The binder covered a patch of the addiction module toxin RelE made up of β-strands and neighbouring loops. The strands presented a hydrophobic surface of valine, phenylalanine and tyrosine side chains, bordered by several acidic residues. The starting design, a helical minibinder of 89 residues, laid its first helix across this patch, while its second helix reached the margin. All structures and binding outcomes described here came from computation, and none was measured.

Target sequence: MRVEYDPDFLKQLKKLDVRIRNRFKKVIIIFSKDPNNSVLNNHKLKDEWVGYRSIDVTNDYRAIYEEVKVGNETFAYFSAFGTHEELYSSIN

Starting binder sequence: LSELRRKVIPAIASLNPLRNRLGYARDLIEKGESRKKIQKVLRSALKIIKKAEYLVKYVEERSKDKKLVKELKKALKEYKKIYEELKAQ

Folding the sequences together gives this model.
């Protein structure tokens, strides 16, 4: 799976503790090889997040992405990073 | 080409959350939720519209793929129309 990042996603990630950023680096390697790896808990989101998917980075932190097709290529476009509470609060 | 792709992907990606936000605002209106809550969602949608306008304009000026540009412009125009309709309620 090819990966692209929204600049706002990268800004959110840069503000966090280095331990969280290092965990994401490990998670994205797993994701790139097999986005369906059970450790990721990759699942579709609902309601205001319909069309997005979530993967687990830590017990609390999630990375939110969508699949974007450009010609014959499909990308995972990561647009939001945060805790479960932060992500649902930012919508509502 | 690489620079163009870095604008095309987020241009396409912006349309999904825009559609979702507008759909959510419509649902809140139909349920009779507070105007304050509805306006918060519509302000979020407007921020996405502004980002999408910039990205689609960038792609339009530089892309050879006229079908893609036409589809992006059509979708953005439709969502802006829906936004204005919901705002007026």
């Amino acid at each position: 799976m090819r990966v692209e990042y929204d600049p706002d996603f990268l800004k959110q990630l840069k503000k966090l503790d280095v331990r969280i950023r290092n965990r994401f680096k490990k998670v994205i390697i797993i994701f790139s090889k097999d986005p369906n790896n059970s450790v990721l808990n990759n699942h579709k989101l609902k309601d205001e997040w319909v069309g997005y998917r979530s993967i687990d980075v830590t017990n609390d932190y999630r990375a939110i992405y969508e699949e974007v097709k450009v010609g014959n290529e499909t990308f995972a476009y990561f647009s939001a990073f945060g805790t479960h509470e932060e992500l649902y609060s930012s919508i509502n | 080409l690489s620079e163009l792709r870095r604008k095309v992907i987020p241009a396409i990606a912006s349309l999904n959350p825009l559609r979702n936000r507008l759909g959510y605002a419509r649902d809140l209106i139909e349920k009779g939720e507070s105007r304050k809550k509805i306006q918060k969602v519509l302000r979020s949608a407007l921020k996405i519209i502004k980002k999408a306008e910039y990205l689609v304009k960038y792609v339009e000026e530089r892309s050879k793929d006229k079908k893609l540009v036409k589809e992006l412009k059509k979708a953005l125009k439709e969502y802006k129309k829906i936004y204005e309709e919901l705002k007026a309620q």

Each design was compared with the working design, the best one found up to that point. Mutations always refer to the binder.

## Design 1: K40L

K40, on the binder's second helix, only grazed N92 at the target's C-terminus. Replacing it with leucine decreased predicted affinity. No reliable bound structure was obtained, so the contacts could not explain the result, although a flexible, charged lysine may suit this polar margin better than a hydrocarbon side chain. The starting sequence remained the working design.

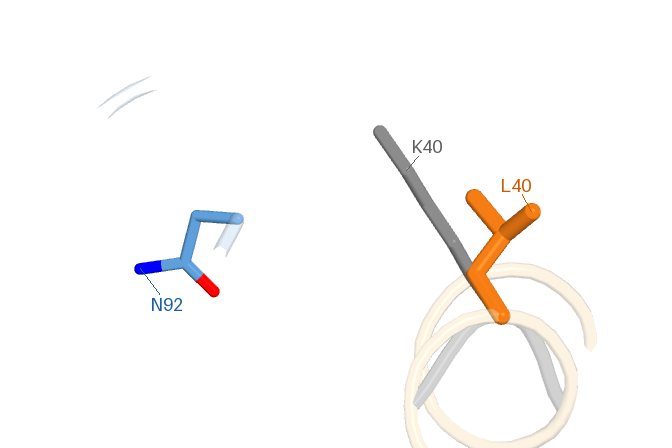
K40L near target N92, overlaid on the earlier design's pose, with the old side chain gray, the new one orange and target residues blue. In every panel, a dashed line is a polar contact in that particular model; the text goes by what most predictions agree on, which may be fewer bonds.

## Design 2: A13M

The methyl group of A13, on the first helix, rested against target Y77. A13M was predicted to weaken binding greatly and was discarded. The variant could not be placed on the target with confidence. One possibility is that the helix lay too close to the strands here to accommodate a long side chain.

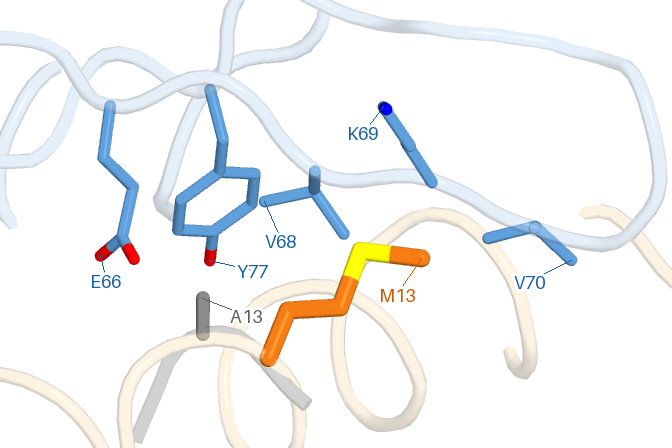
A13M overlaid on the earlier design's pose, with target E66, V68, K69, V70 and Y77.

## Design 3: I9F

Binder I9 sat in the middle of the strand surface, touching target E4, V68, F75 and Y77. With phenylalanine in its place, predicted affinity fell, and isoleucine was retained. The binding geometry became uncertain. Since both residues are hydrophobic, shape was the likelier problem: a broad, flat ring may not fit a space that suits a compact, branched chain.

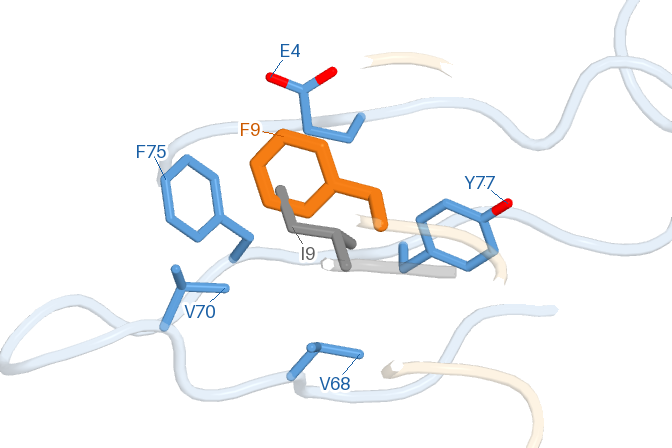
I9F with target E4, V68, V70, F75 and Y77.

## Design 4: R5F

Near the start of the first helix, R5 formed a salt bridge with target E4 and leaned on F75, but also lay close to the positive charge of target R2. R5F left predicted affinity essentially unchanged and was not adopted. The phenylalanine contacted target V70 and F75. Added hydrophobic contact and relief from charge repulsion may have roughly offset the lost salt bridge.

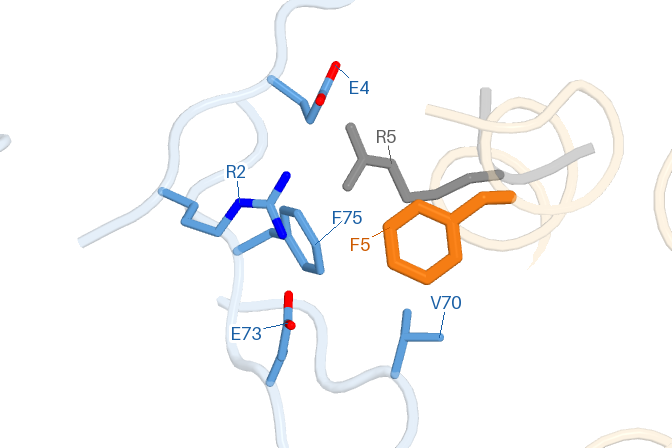
R5F with target R2, E4, V70, E73 and F75.

## Design 5: A13Q

A13Q put a long, polar side chain where alanine had met target Y77. Predicted affinity decreased sharply, and the mutation was dropped. There was no dependable model of the complex to inspect. Glutamine has a reach similar to that of methionine, so their shared result suggested crowding, whether the side chain was polar or not.

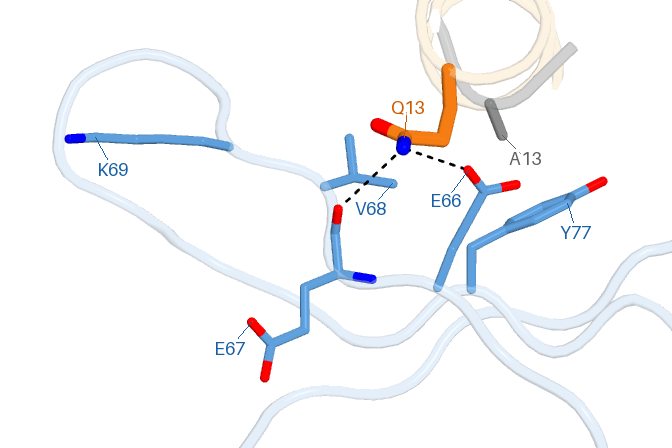
A13Q with target E66, E67, V68, K69 and Y77.

## Design 6: A13Y

Tyrosine was next substituted for A13, offering an aromatic partner to the alanine's neighbour, target Y77. The change was predicted to diminish binding, and alanine stayed. Again the binder's position was unresolved. Bulk was a plausible cause, but tyrosine cost less than the smaller methionine or glutamine, so the penalty did not simply follow volume.

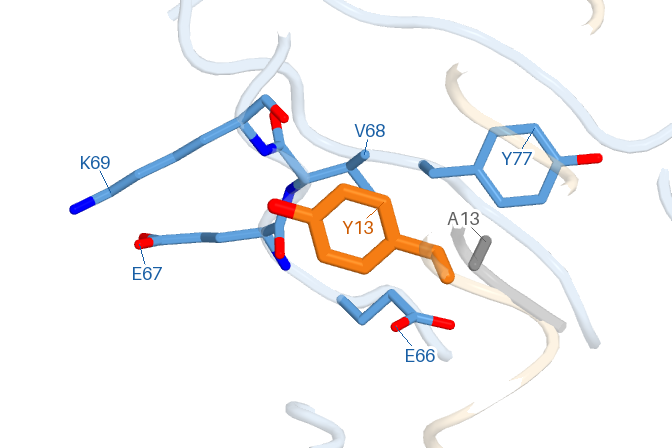
A13Y overlaid on the earlier design's pose, with target E66, E67, V68, K69 and Y77.

## Design 7: I12V

Binder I12 lay against target V68, and I12V shortened it by one carbon while keeping its β-branch. Predicted binding was about the same, so the working design stood. Valine still reached V68, which suggested that the extra carbon of isoleucine contributed little.

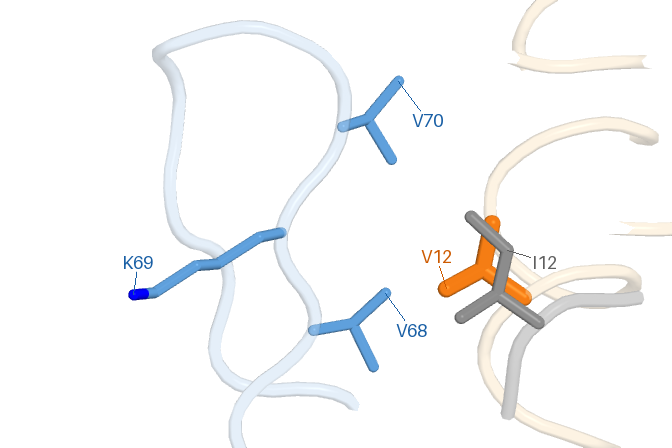
I12V with target V68, K69 and V70.

## Design 8: A13S

A13S added only a hydroxyl group to the side chain facing target Y77. It was predicted to weaken binding and was set aside. No trustworthy arrangement of the two proteins emerged. A hydroxyl is costly to bury without a hydrogen-bond partner, and serine favors helices less than alanine does. Together, the substitutions at position 13 pointed to a need for a residue both small and nonpolar.

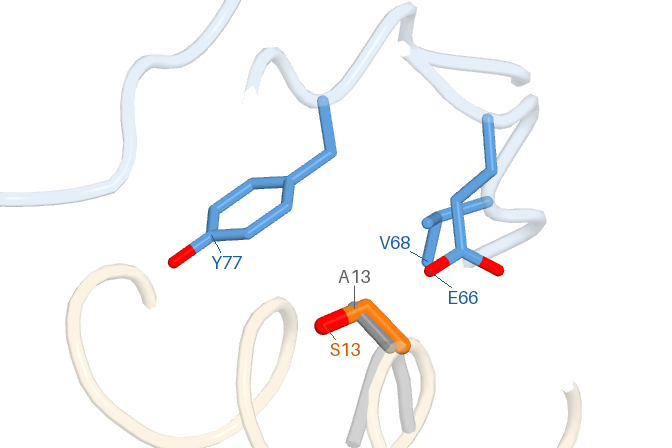
A13S with target E66, V68 and Y77.

## Design 9: Y24P

Farther along the first helix, Y24 rested on E48 in a target loop. Mutation to proline lowered predicted affinity, and tyrosine was kept. The model gave no clear binding mode. Proline removes both the aromatic ring and the backbone NH needed for helical hydrogen bonding, and either loss could have been responsible.

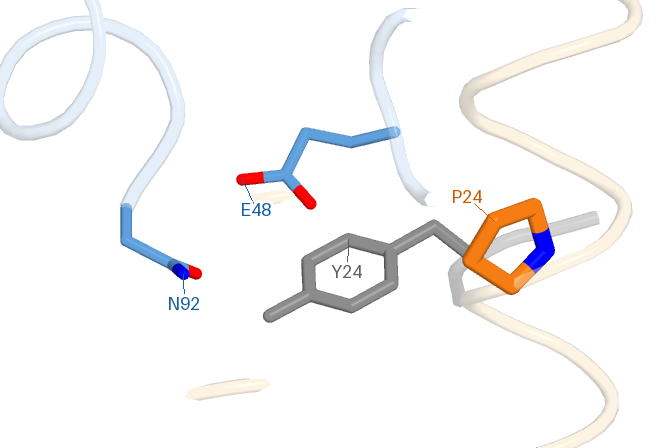
Y24P overlaid on the earlier design's pose, with target E48 and N92.

## Design 10: P17A

P17 lay within the binder's first helix, in contact with target Y52. P17A was predicted to boost binding greatly and became the working design. The alanine made only light contact with target Y52 and E66, so direct interactions did not account for the gain. More likely, restoring a backbone hydrogen bond and removing the proline ring let the helix settle better along the target.

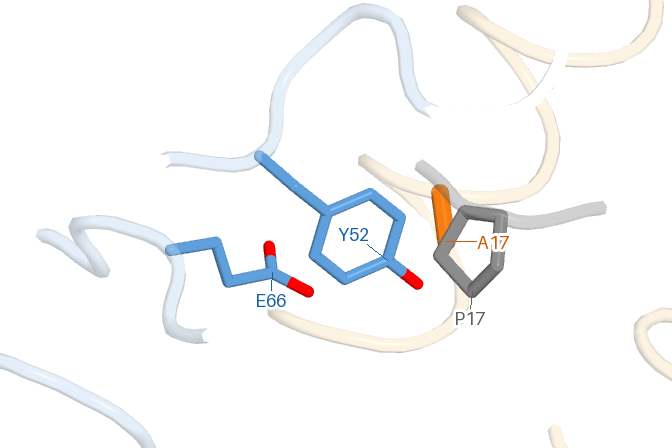
P17A with target Y52 and E66.

## Design 11: R5M

In the P17A background, binder R5 still touched target F75 and lay near the like-charged R2, but no longer formed its salt bridge with E4. Predicted affinity increased with R5M, making P17A/R5M the working design. Methionine contacted target V70, while binder L1 gained a contact with target E4 and binder I9 lost one.

Removing a repulsive charge that had no compensating partner may have helped. R5F had removed the same charge without predicted benefit, but it had also given up a salt bridge. Because the backgrounds differed, the two results did not establish that methionine was inherently better than phenylalanine.

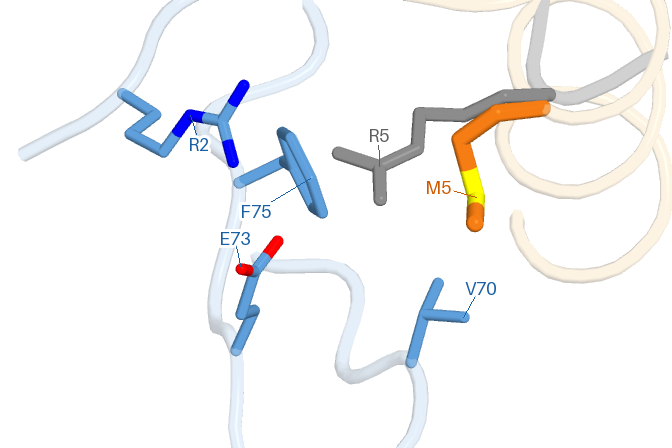
R5M with target R2, V70, E73 and F75.

## Design 12: Y24R

Binder Y24 now lay across both D47 and E48 of the target, and Y24R placed a positive charge beside this acidic pair. The mutation was predicted to diminish binding and was not carried forward. Arginine touched E48 and formed a salt bridge with it, but lost contact with D47. An exposed ion pair, which competes with water, was apparently worth less than the broad contact of the ring.

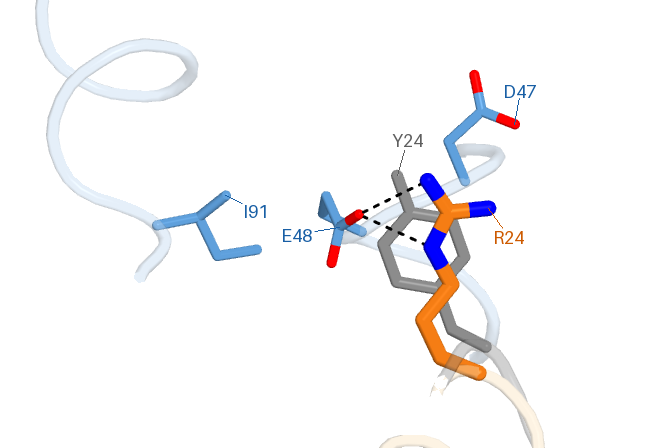
Y24R with target D47, E48 and I91.

## Design 13: I12V

I12V was tried again in the P17A/R5M background, where the isoleucine still touched target V68. It made no appreciable difference to predicted affinity, and I12 was retained. Valine preserved the contact as before, supporting the view that either branched hydrophobic residue could serve here.

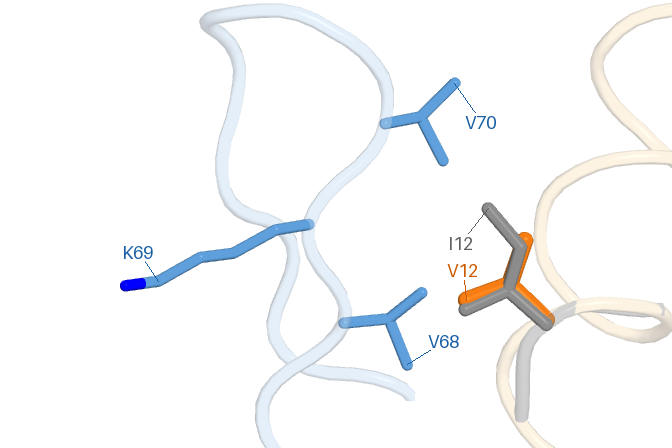
I12V with target V68, K69 and V70.

## Design 14: R21K

R21, on the first helix, donated a hydrogen bond to the backbone of target E48. Exchanging it for lysine was predicted neither to strengthen nor to weaken binding noticeably, and arginine stayed. Lysine made the equivalent hydrogen bond. A long, positively charged donor therefore seemed sufficient, with no special need for the guanidinium group.

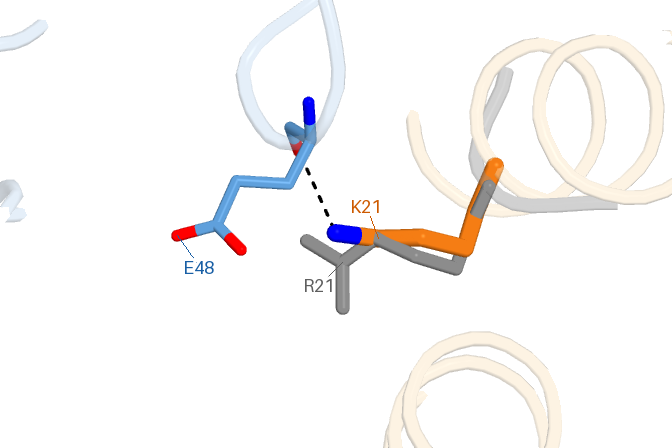
R21K with target E48.

## Design 15: Y24L

Y24L replaced the ring covering target D47 and E48 with a shorter aliphatic side chain. Predicted affinity decreased, leaving the working design as it was. Leucine, like arginine, kept the contact with E48 but lost D47. Since leucine is a good helix former, the common shortcoming of the three substitutions at this position was probably the absence of tyrosine's broad side chain.

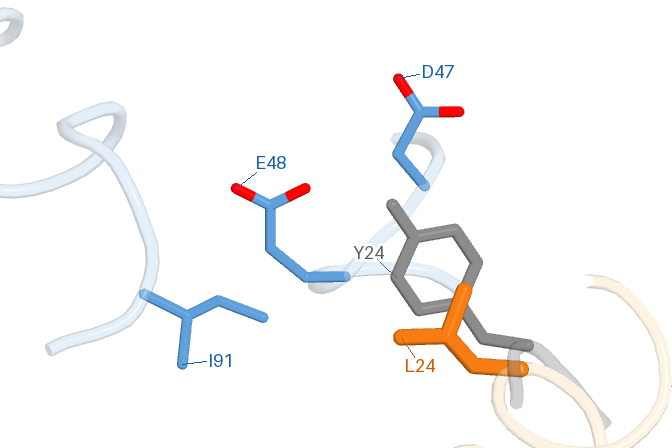
Y24L with target D47, E48 and I91.

## Design 16: P10V

The first helix still contained a proline, P10, which touched target Y77. Substituting valine was predicted to weaken binding, so the mutation was rejected. Valine also touched Y77, and the contacts offered no clear explanation. Its β-branched side chain may have sat awkwardly between the helix and the tyrosine, outweighing any benefit from a restored backbone NH.

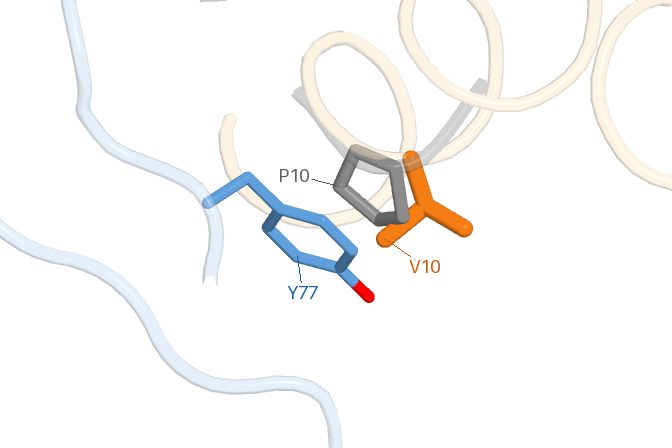
P10V with target Y77.

## Design 17: P10G

P10G removed the side chain that lay against target Y77 altogether. This was predicted to strengthen binding, and it joined the working design. Glycine only brushed Y77. Elsewhere, binder K51 gained a salt bridge with target D8, while binder M5 and V8 lost contact with target V70.

These distant changes suggested that the binder had shifted on the target. Glycine usually destabilizes helices, but here its small size or flexibility may have permitted an adjustment that neither proline nor valine allowed.

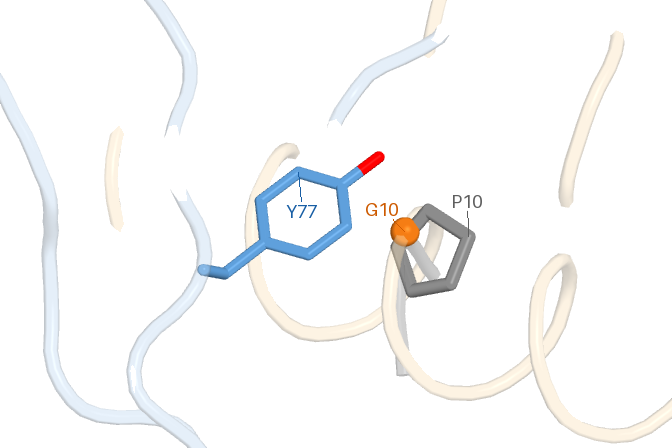
P10G with target Y77.

## The final design

The best design overall was R5M/P10G/P17A. Its predicted affinity was far higher than that of the start, and its interface was modelled with confidence.

Final binder sequence: LSELMRKVIGAIASLNALRNRLGYARDLIEKGESRKKIQKVLRSALKIIKKAEYLVKYVEERSKDKKLVKELKKALKEYKKIYEELKAQ

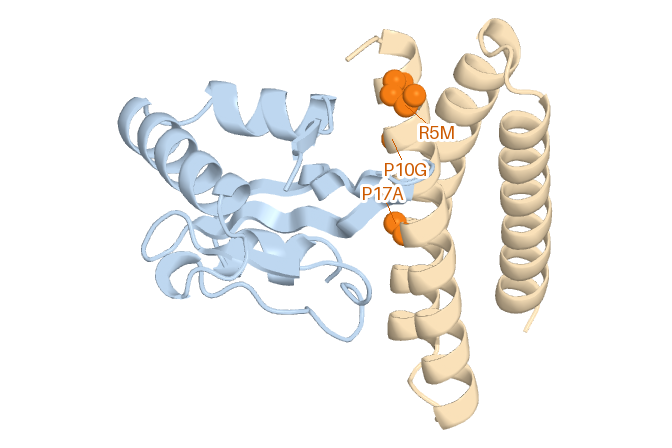
The whole final complex, with the target pale blue, the binder pale orange and the side chains that differ from the start shown as orange spheres.

## What the predictions favored

On the target's strands, the predictions favored closely fitting nonpolar side chains. Binder I9 lay on target V68, F75 and Y77, I12 on V68, and A13 on E66 and Y77. Position 9 preferred isoleucine to phenylalanine, position 12 accepted isoleucine or valine, and position 13 preferred alanine to every replacement tried.

Along the target's loops, binder A17 met Y52 and N20 met V50. Position 21 could use arginine or lysine to bond to the backbone of target E48, whereas position 24 did best with tyrosine spanning target D47 and E48. At the margins, binder L1 touched target E4 and F75, R6 paired with E4, K51 paired with D6 and D8, and K40 hydrogen-bonded to the backbone of N92. Of these marginal residues only K40 was varied, and lysine was preferred to leucine.

The models also favored small residues in place of the first helix's prolines, with alanine at 17 and glycine at 10, and uncharged methionine at position 5 near target R2. They argued against added bulk at 9 or 13, a polar group at 13, valine at 10, and proline, arginine or leucine at 24. Against this target, predicted binding appeared to depend more on letting the helix lie comfortably across the surface than on adding larger side chains.